# Single mutations in a minibinder against Survivin

The target was Survivin from Lophotrochozoa.

Target sequence: MASRGNKQEEFGKEFDMRFIHNRLASYSDWPFGEDCSCTPEKMAKAGFFHCPTENEPDLVKCYVCLKELDGWEPSDDPWLEHKRHSGKCPFLDYCNPDCSKKMTIENFLKLEKERQIILVRKEYSNVLEQVSVYSKQARKQMEVIVNKN

Starting binder sequence: GEDLKDIFKFLKKIIRAIIRKDRLKKILRIFKKLLKFLVKEAKENKDKDEALEMLEKATEIIPEILKKIESDDEKFIDDHLRKLKKMKKKVR

The two are predicted to dock like this:
């Protein structure tokens, strides 16, 4: 199983992946059958929704920490793989494999706060990366001008 | 009930998206224009040392401004979700 980061665009605002039924419904043509540990039901309970590409038919993403995972094997436990690859994800603190029906309103709001903060941090990280790229380009141009190279 | 929950989801998404995305786009656009201006000033053989110094300051300061704004956005989210919890309009 491999870890990836980046994409957020497959599910617009009309698909609310905070709800486990929506995460479960995202699984279509899932490569593993019911005799495996990584079933769609266990994936959804672990916070993952299915976001496949042509090259990555088993690509999933957590709706909270946005961690992308692929390269699943039949014996992988989705909860344990979530914890191994993104152990600080707030989903793991506020949920357990079987407790989605028992989440209190308080815990739901606390998890939503953490999810929103993660989204904000990702947006600023992307902008800071662009600032770094533009800064490097401008400095390179300026060094040529100042040094007459 | 359910209607109130949907209304709060909608309002939160709109307010947050509009405020944050517009600010970030504007900040990035201004930064790009500043860097282009400084390179142009150096090419025209006006105070090259001053242009380089300003470029160094801008590339140092802008990340710090962005981190401050990020912190303010996180506080905004915390404050607004706390207010919604107090109103108890999210019973579900």
């Amino acid at each position: 199983m491999a870890s990836r980061g980046n994409k957020q665009e497959e599910f617009g605002k009309e698909f609310d992946m905070r709800f486990i039924h929506n995460r479960l419904a995202s699984y279509s043509d899932w490569p593993f059958g019911e005799d495996c540990s990584c079933t769609p039901e266990k994936m959804a309970k672990a916070g993952f929704f299915h976001c496949p590409t042509e090259n990555e038919p088993d690509l999933v993403k957590c709706y909270v920490c946005l961690k992308e995972l692929d390269g699943w094997e039949p014996s992988d436990d989705p909860w344990l793989e979530h914890k191994r690859h993104s152990g600080k994800c707030p989903f793991l603190d506020y949920c357990n494999p079987d407790c989605s029906k028992k989440m209190t309103i308080e815990n739901f709001l606390k998890l939503e706060k953490e999810r929103q903060i993660i989204l904000v941090r990702k947006e600023y990280s992307n902008v800071l990366e662009q600032v770094s790229v533009y800064s490097k380009q401008a400095r390179k141009q300026m060094e040529v001008i100042v040094n007459k190279n | 009930g359910e209607d109130l929950k949907d209304i709060f989801k909608f309002l939160k998404k709109i307010i947050r998206a509009i405020i944050r995305k517009d600010r970030l786009k504007k900040i990035l656009r201004i930064f790009k224009k500043l860097l282009k201006f400084l390179v142009k000033e150096a090419k025209e053989n006006k105070d090259k040392d001053e242009a380089l110094e300003m470029l160094e300051k801008a590339t140092e300061i802008i990340p710090e401004i962005l981190k401050k704004i990020e912190s303010d956005d996180e506080k905004f989210i915390d404050d607004h979700l706390r207010k919604l919890k107090k109103m108890k309009k999210k019973v579900r």

All structures and all effects on binding described here were computed by a predictive model, and none was measured at the bench.

## Round 1: F31->L

F31->L sharply decreased predicted affinity relative to the starting design, which therefore remained the template, the best design so far. Binder F31, in the first helix, had rested against target V131, and with leucine the binder could not be placed reliably. Leucine is also hydrophobic, so the loss suggested a need for the size or flat shape of the aromatic ring.

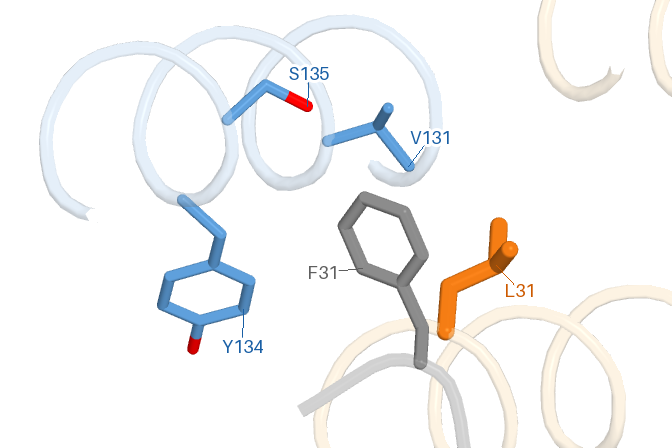
F31->L, with the old side chain in gray, the new one in orange, and target V131, Y134 and S135 in blue. These views use one predicted model apiece and draw its polar contacts as dashes; some don't hold up in repeat predictions, and the text doesn't count them.

## Round 2: E70->V

Predicted affinity decreased steeply with E70->V, and the mutation was dropped. In the loop after the binder's second helix, E70 had lain against target R121 and Y124, whereas the variant had no dependable binding arrangement. A short, branched, uncharged side chain may have been a poor substitute for a flexible acid beside the arginine.

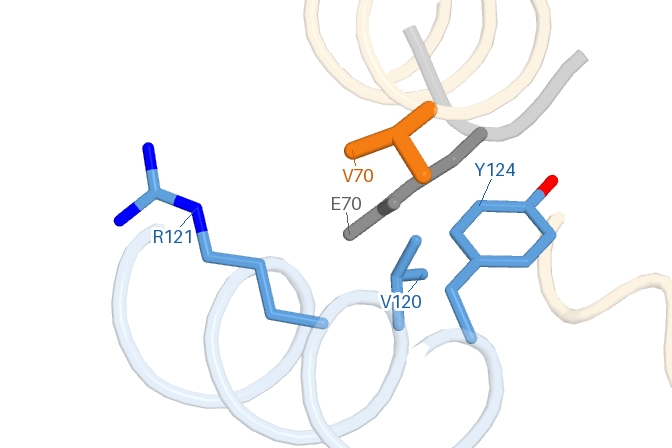
The binder's E70->V site with target V120, R121 and Y124.

## Round 3: A51->E

A51->E caused a large decrease in predicted affinity and was discarded. Binder A51, in the second helix, had only grazed target M142, and the glutamate variant yielded no trustworthy complex. A larger, charged group may have fitted badly near the methionine or disturbed the packing of the binder's own helices.

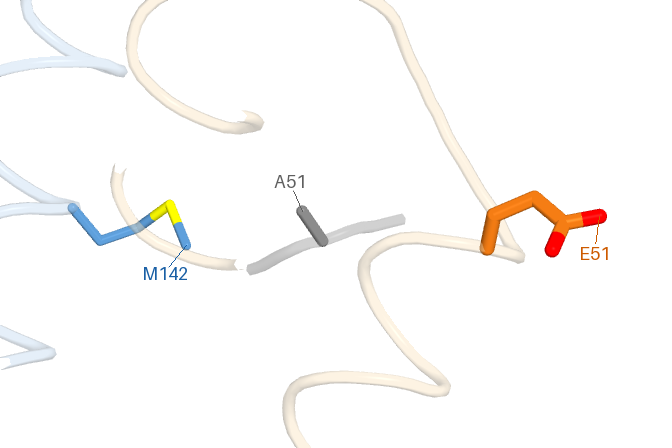
A51->E near target M142, with the variant superimposed on the template's pose.

## Round 4: E74->A

With E74->A, predicted affinity decreased greatly, leaving the template unchanged. Binder E74, in the third helix, had touched target I117 and formed a salt bridge with target R121. Alanine has neither the reach nor the charge for these interactions, which plausibly explained why the variant's position on the target became uncertain.

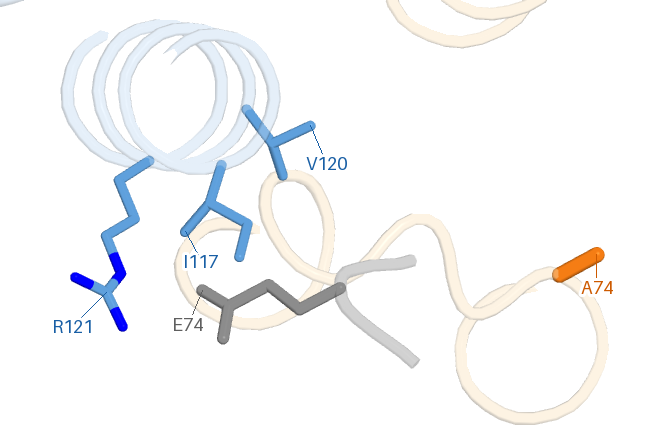
E74->A overlaid on the template's pose, beside target I117, V120 and R121.

## Round 5: D72->Q

D72->Q increased predicted affinity, and the variant became the template. Neither aspartate nor glutamine at this binder loop position made a persistent contact with the target. Nearby, however, binder P63 came to rest on target V131, and binder K67 on target L128. The benefit therefore seemed indirect: replacing a short acid with a longer, neutral amide may have let the second helix settle more closely against the target.

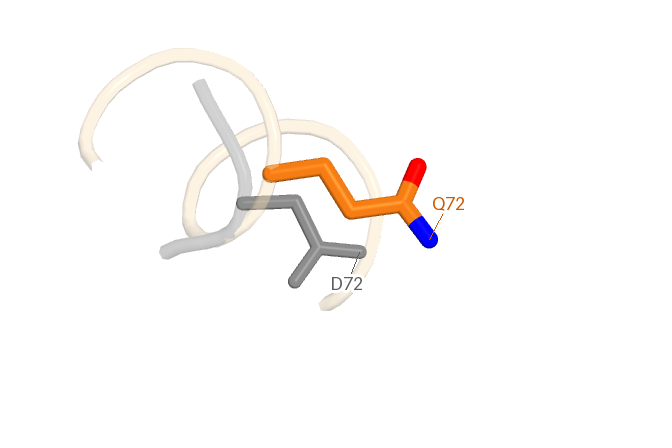
D72->Q in the binder loop, with no target residue near enough to be drawn.

## Round 6: K21->E

Predicted affinity was essentially unchanged by K21->E, which was not retained. Binder K21, in the first helix, had leaned on target E123, and the mutation put a negative charge close to that acid. Repulsion might have been expected to carry a cost, so the result suggested that charge at this position mattered little on its own.

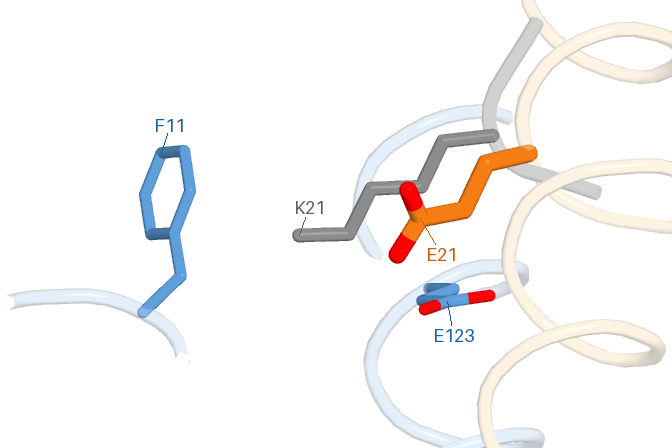
The K21->E mutation alongside target F11 and E123.

## Round 7: F8->L

F8->L decreased predicted affinity and was set aside. In the template, F8 of the binder's first helix had nestled against target R18, F19 and F108, while leucine found no lasting partner. Farther away, binder V39 gained contact with target M142 as binder A42 lost it. The hydrogen bond from binder T59 to target R139 also disappeared, as did the contact of binder P63 with target V131. The smaller side chain probably could not replace a ring lying among aromatic and arginine neighbours.

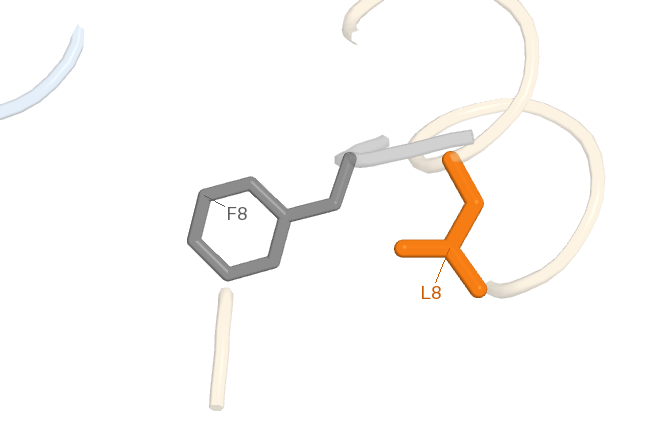
F8->L, with the old binder superimposed on the new pose and no target residue within drawing range.

## Round 8: K21->H

A decrease in predicted affinity followed K21->H, so the template kept its lysine. Histidine still lay against target E123, and the local contacts did not explain the result. Elsewhere, binder T59 lost its hold on target S135 and R139, and binder A42 left target M142. New contacts from binder V39, L55 and P63 apparently did not compensate.

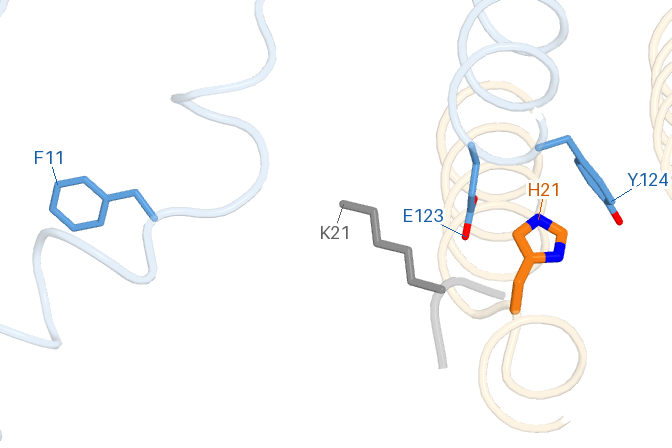
K21->H shown with target F11, E123 and Y124.

## Round 9: V39->F

Predicted affinity decreased with V39->F, and valine was kept. Late in the binder's first helix, V39 had fitted against target A138 and Q141. Phenylalanine retained target Q141 but reached target I145 in place of A138, while binder L55 parted from target M142. The ring may have been too bulky for close helix packing here, a cost that a new hydrogen bond from binder K32 to target Y134 did not appear to offset.

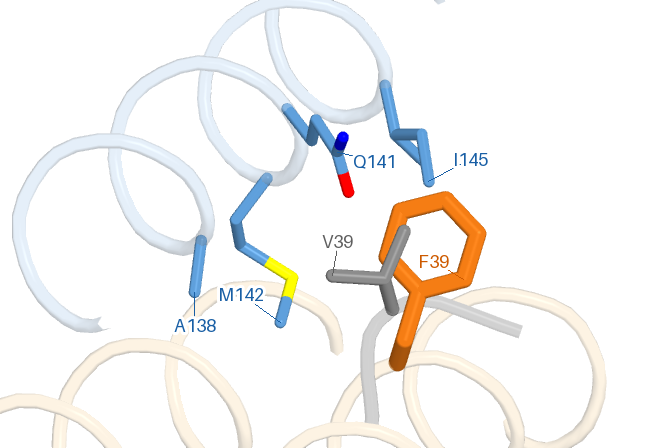
V39->F among target A138, Q141, M142 and I145.

## Round 10: K21->R

K21->R increased predicted affinity and joined D72->Q in the template. Whereas lysine had rested only on target E123, arginine also lay against target L119 and formed a hydrogen bond with target Q116. The binder shifted, bringing its F10 onto target K110 and its L11 onto target L109. The move also placed binder D6 near the like-charged target E106, and separated binder L28 from target V127 and binder T59 from its earlier contacts with target S135 and R139.

Since glutamate had matched lysine and histidine had done worse, the gain probably came from arginine's reach and hydrogen-bonding guanidinium group more than from positive charge.

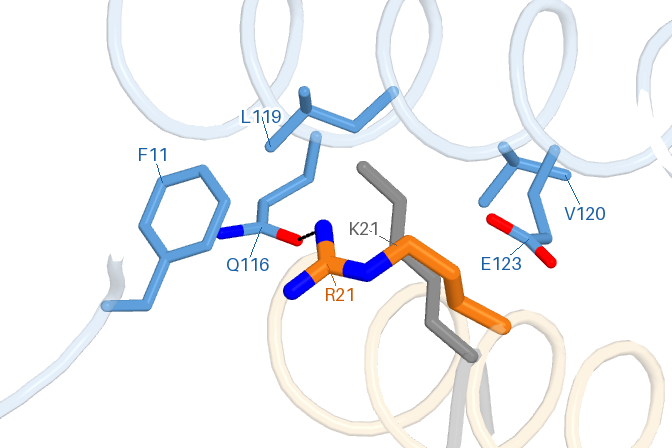
K21->R with target F11, Q116, L119, V120 and E123, the old binder being overlaid on the new pose.

## Round 11: F31->N

F31->N produced a steep decrease in predicted affinity and was rejected. Binder F31 had still covered target V131 in the new template, and with asparagine no reliable complex emerged. A small polar amide offers little to a valine, and the result again pointed to a need for a broad nonpolar surface.

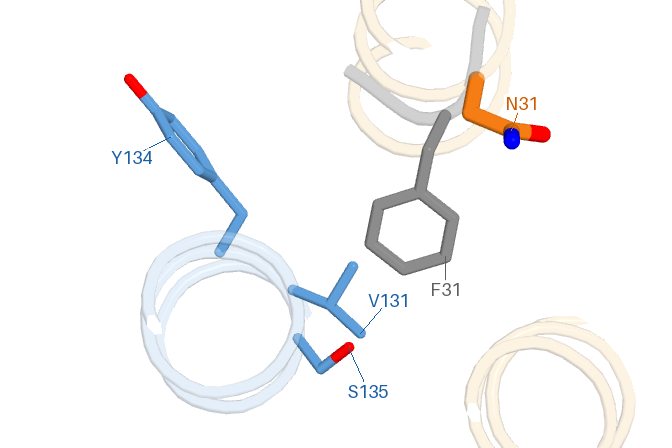
F31->N superimposed on the template's pose, near target V131, Y134 and S135.

## Round 12: E70->V

On the updated template, E70->V left predicted affinity about level and was not adopted. Binder E70 no longer had a stable partner on the target, and valine added contact with target Y124. Binder L28 replaced binder L24 against target V127, while binder K46 came away from target K148. The contrast with round 2 suggested that the glutamate had mattered only while it sat in the interface, so that the cost of a mutation depended on the design receiving it.

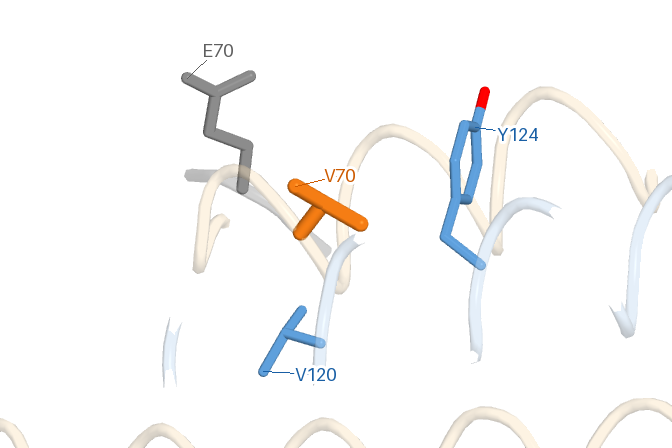
E70->V next to target V120 and Y124.

## Round 13: E56->R

The charge reversal E56->R decreased predicted affinity and was not kept. Binder E56, in the second helix, had formed a salt bridge with target R139, whereas the new arginine made no sustained contact. Binder K46 also lost its backbone hydrogen bond and packing with target K148, and binder K48 left target M142. An acid opposite target R139 probably helped to secure this end of the interface.

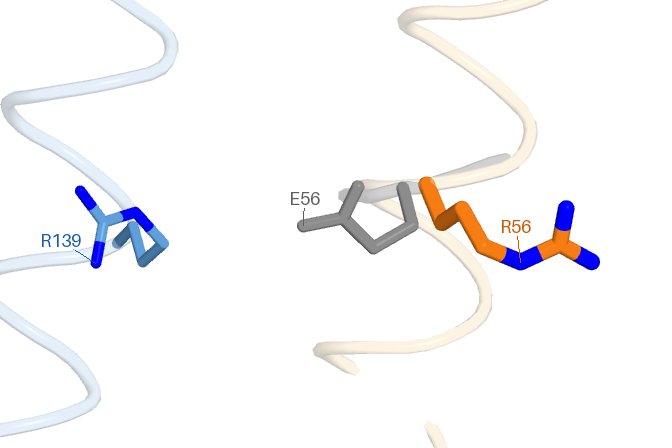
The E56->R site and target R139.

## Round 14: L66->M

L66->M made no appreciable difference to predicted affinity, and leucine stayed. At this position in the binder's second helix, either side chain sat against target Y124, V127 and L128. Binder E2 gained hydrogen bonds to the backbone of target I105 and E106, while binder L24 lost target V127. The patch seemed to accept a more flexible hydrophobic residue of similar size.

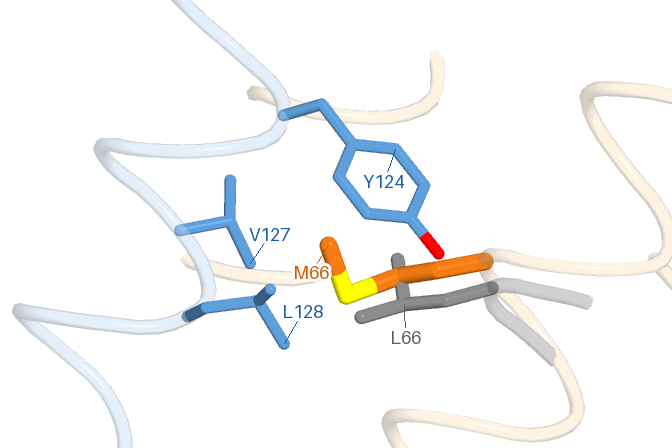
L66->M facing target Y124, V127 and L128.

## Round 15: F31->T

Predicted affinity decreased sharply with F31->T, which was discarded. Threonine only skimmed target V131, where the ring had made firm contact. Although binder L28 gained target V127, binder I14, R21 and L24 lost their packing on target L109, E123 and V127, respectively. Shortening this side chain thus appeared to loosen much of the first helix.

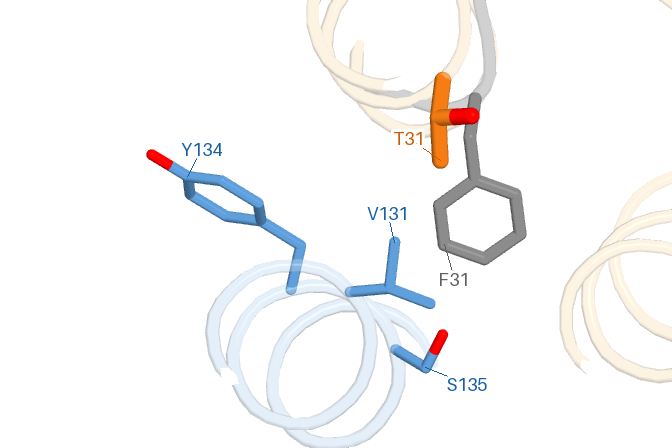
F31->T in the vicinity of target V131, Y134 and S135.

## Round 16: K25->L

K25->L greatly decreased predicted affinity, and the template stood. Binder K25, in the first helix, had lain along target E123, but leucine held no consistent contact. The binder moved, and its I7 and F10 came off target L109 and K110, while its L28 and I69 met target V127 and Y124. A long, positive side chain beside the target's acid may have helped to keep the start of the first helix seated.

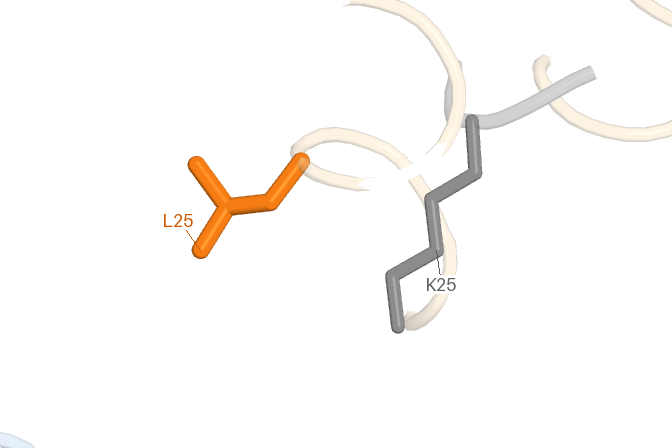
K25->L, with the old binder laid over the new pose and no target residue close enough to appear.

## Round 17: A42->S

A42->S led to a decrease in predicted affinity and was dropped. Near the end of the binder's first helix, A42 had pressed against target M142, whereas serine merely brushed target M142 and I145. Binder K32 gained a hydrogen bond to target Y134, but binder K46 and K48 lost target K148 and M142, respectively. A hydroxyl was probably ill suited to these nonpolar surroundings.

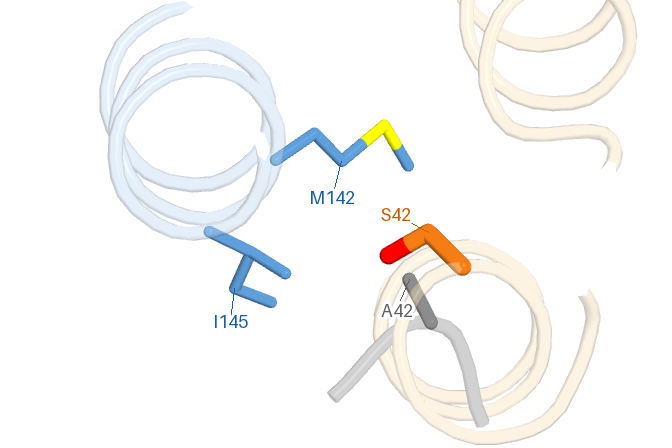
A42->S beside target M142 and I145.

## Round 18: F31->Y

F31->Y decreased predicted affinity, though less severely than the other replacements of binder F31, and was not retained. Tyrosine preserved the contact with target V131 and added a hydrogen bond to target S135. Binder A42 and T59 gained target I145 and R139, but binder K46 and K48 lost target K148 and M142. Keeping the ring probably limited the damage, while accommodating the hydroxyl may have cost more than its hydrogen bond returned.

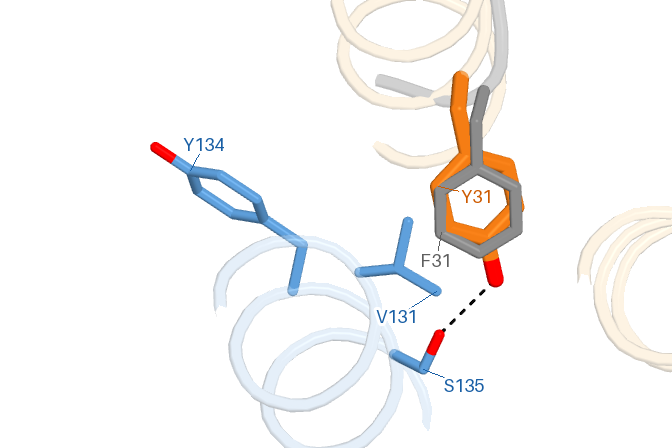
F31->Y together with target V131, Y134 and S135.

## The final design: K21->R/D72->Q

The best design overall carried K21->R/D72->Q. Its predicted affinity was greatly increased over that of the starting binder, and its interface was modelled with confidence.

Final binder sequence: GEDLKDIFKFLKKIIRAIIRRDRLKKILRIFKKLLKFLVKEAKENKDKDEALEMLEKATEIIPEILKKIESQDEKFIDDHLRKLKKMKKKVR

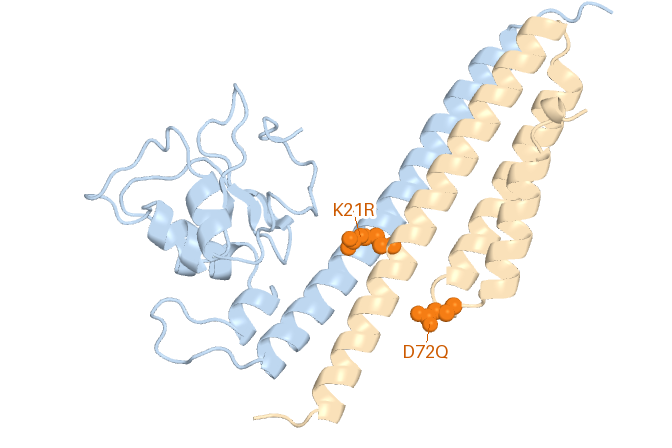
The whole final complex, with the target in pale blue, the binder in pale orange and the K21->R/D72->Q side chains as orange spheres.

## What the predictions favored against Survivin

The predictions favored a binder that laid nonpolar side chains along the target's long helix. At the centre, binder position 31 needed phenylalanine against target V131, and even tyrosine fell short. Binder position 66 accepted leucine or methionine against target Y124, V127 and L128. Near target A138 and M142, compact nonpolar residues were preferred, namely valine at binder position 39 and alanine at 42. Binder I7, F10, L11 and I14 covered target L109 in the final model, although none was tested by mutation.

Among polar positions, the predictions favored arginine at binder position 21, reaching target Q116, L119 and E123, lysine at 25 beside target E123, and glutamate at 56 opposite target R139. Glutamine was preferred to aspartate at binder position 72, apparently through an indirect effect.

The changes to avoid in the binder were loss of the ring at 31, extra bulk at 39, a hydroxyl at 42, an acid at 51, leucine at 25, histidine at 21 and charge reversal at 56. Replacing binder F8, E70 or E74 was also predicted to be costly in templates where they touched the target. None belonged to the final interface, and E70 had become replaceable, so such preferences were best judged against the current pose.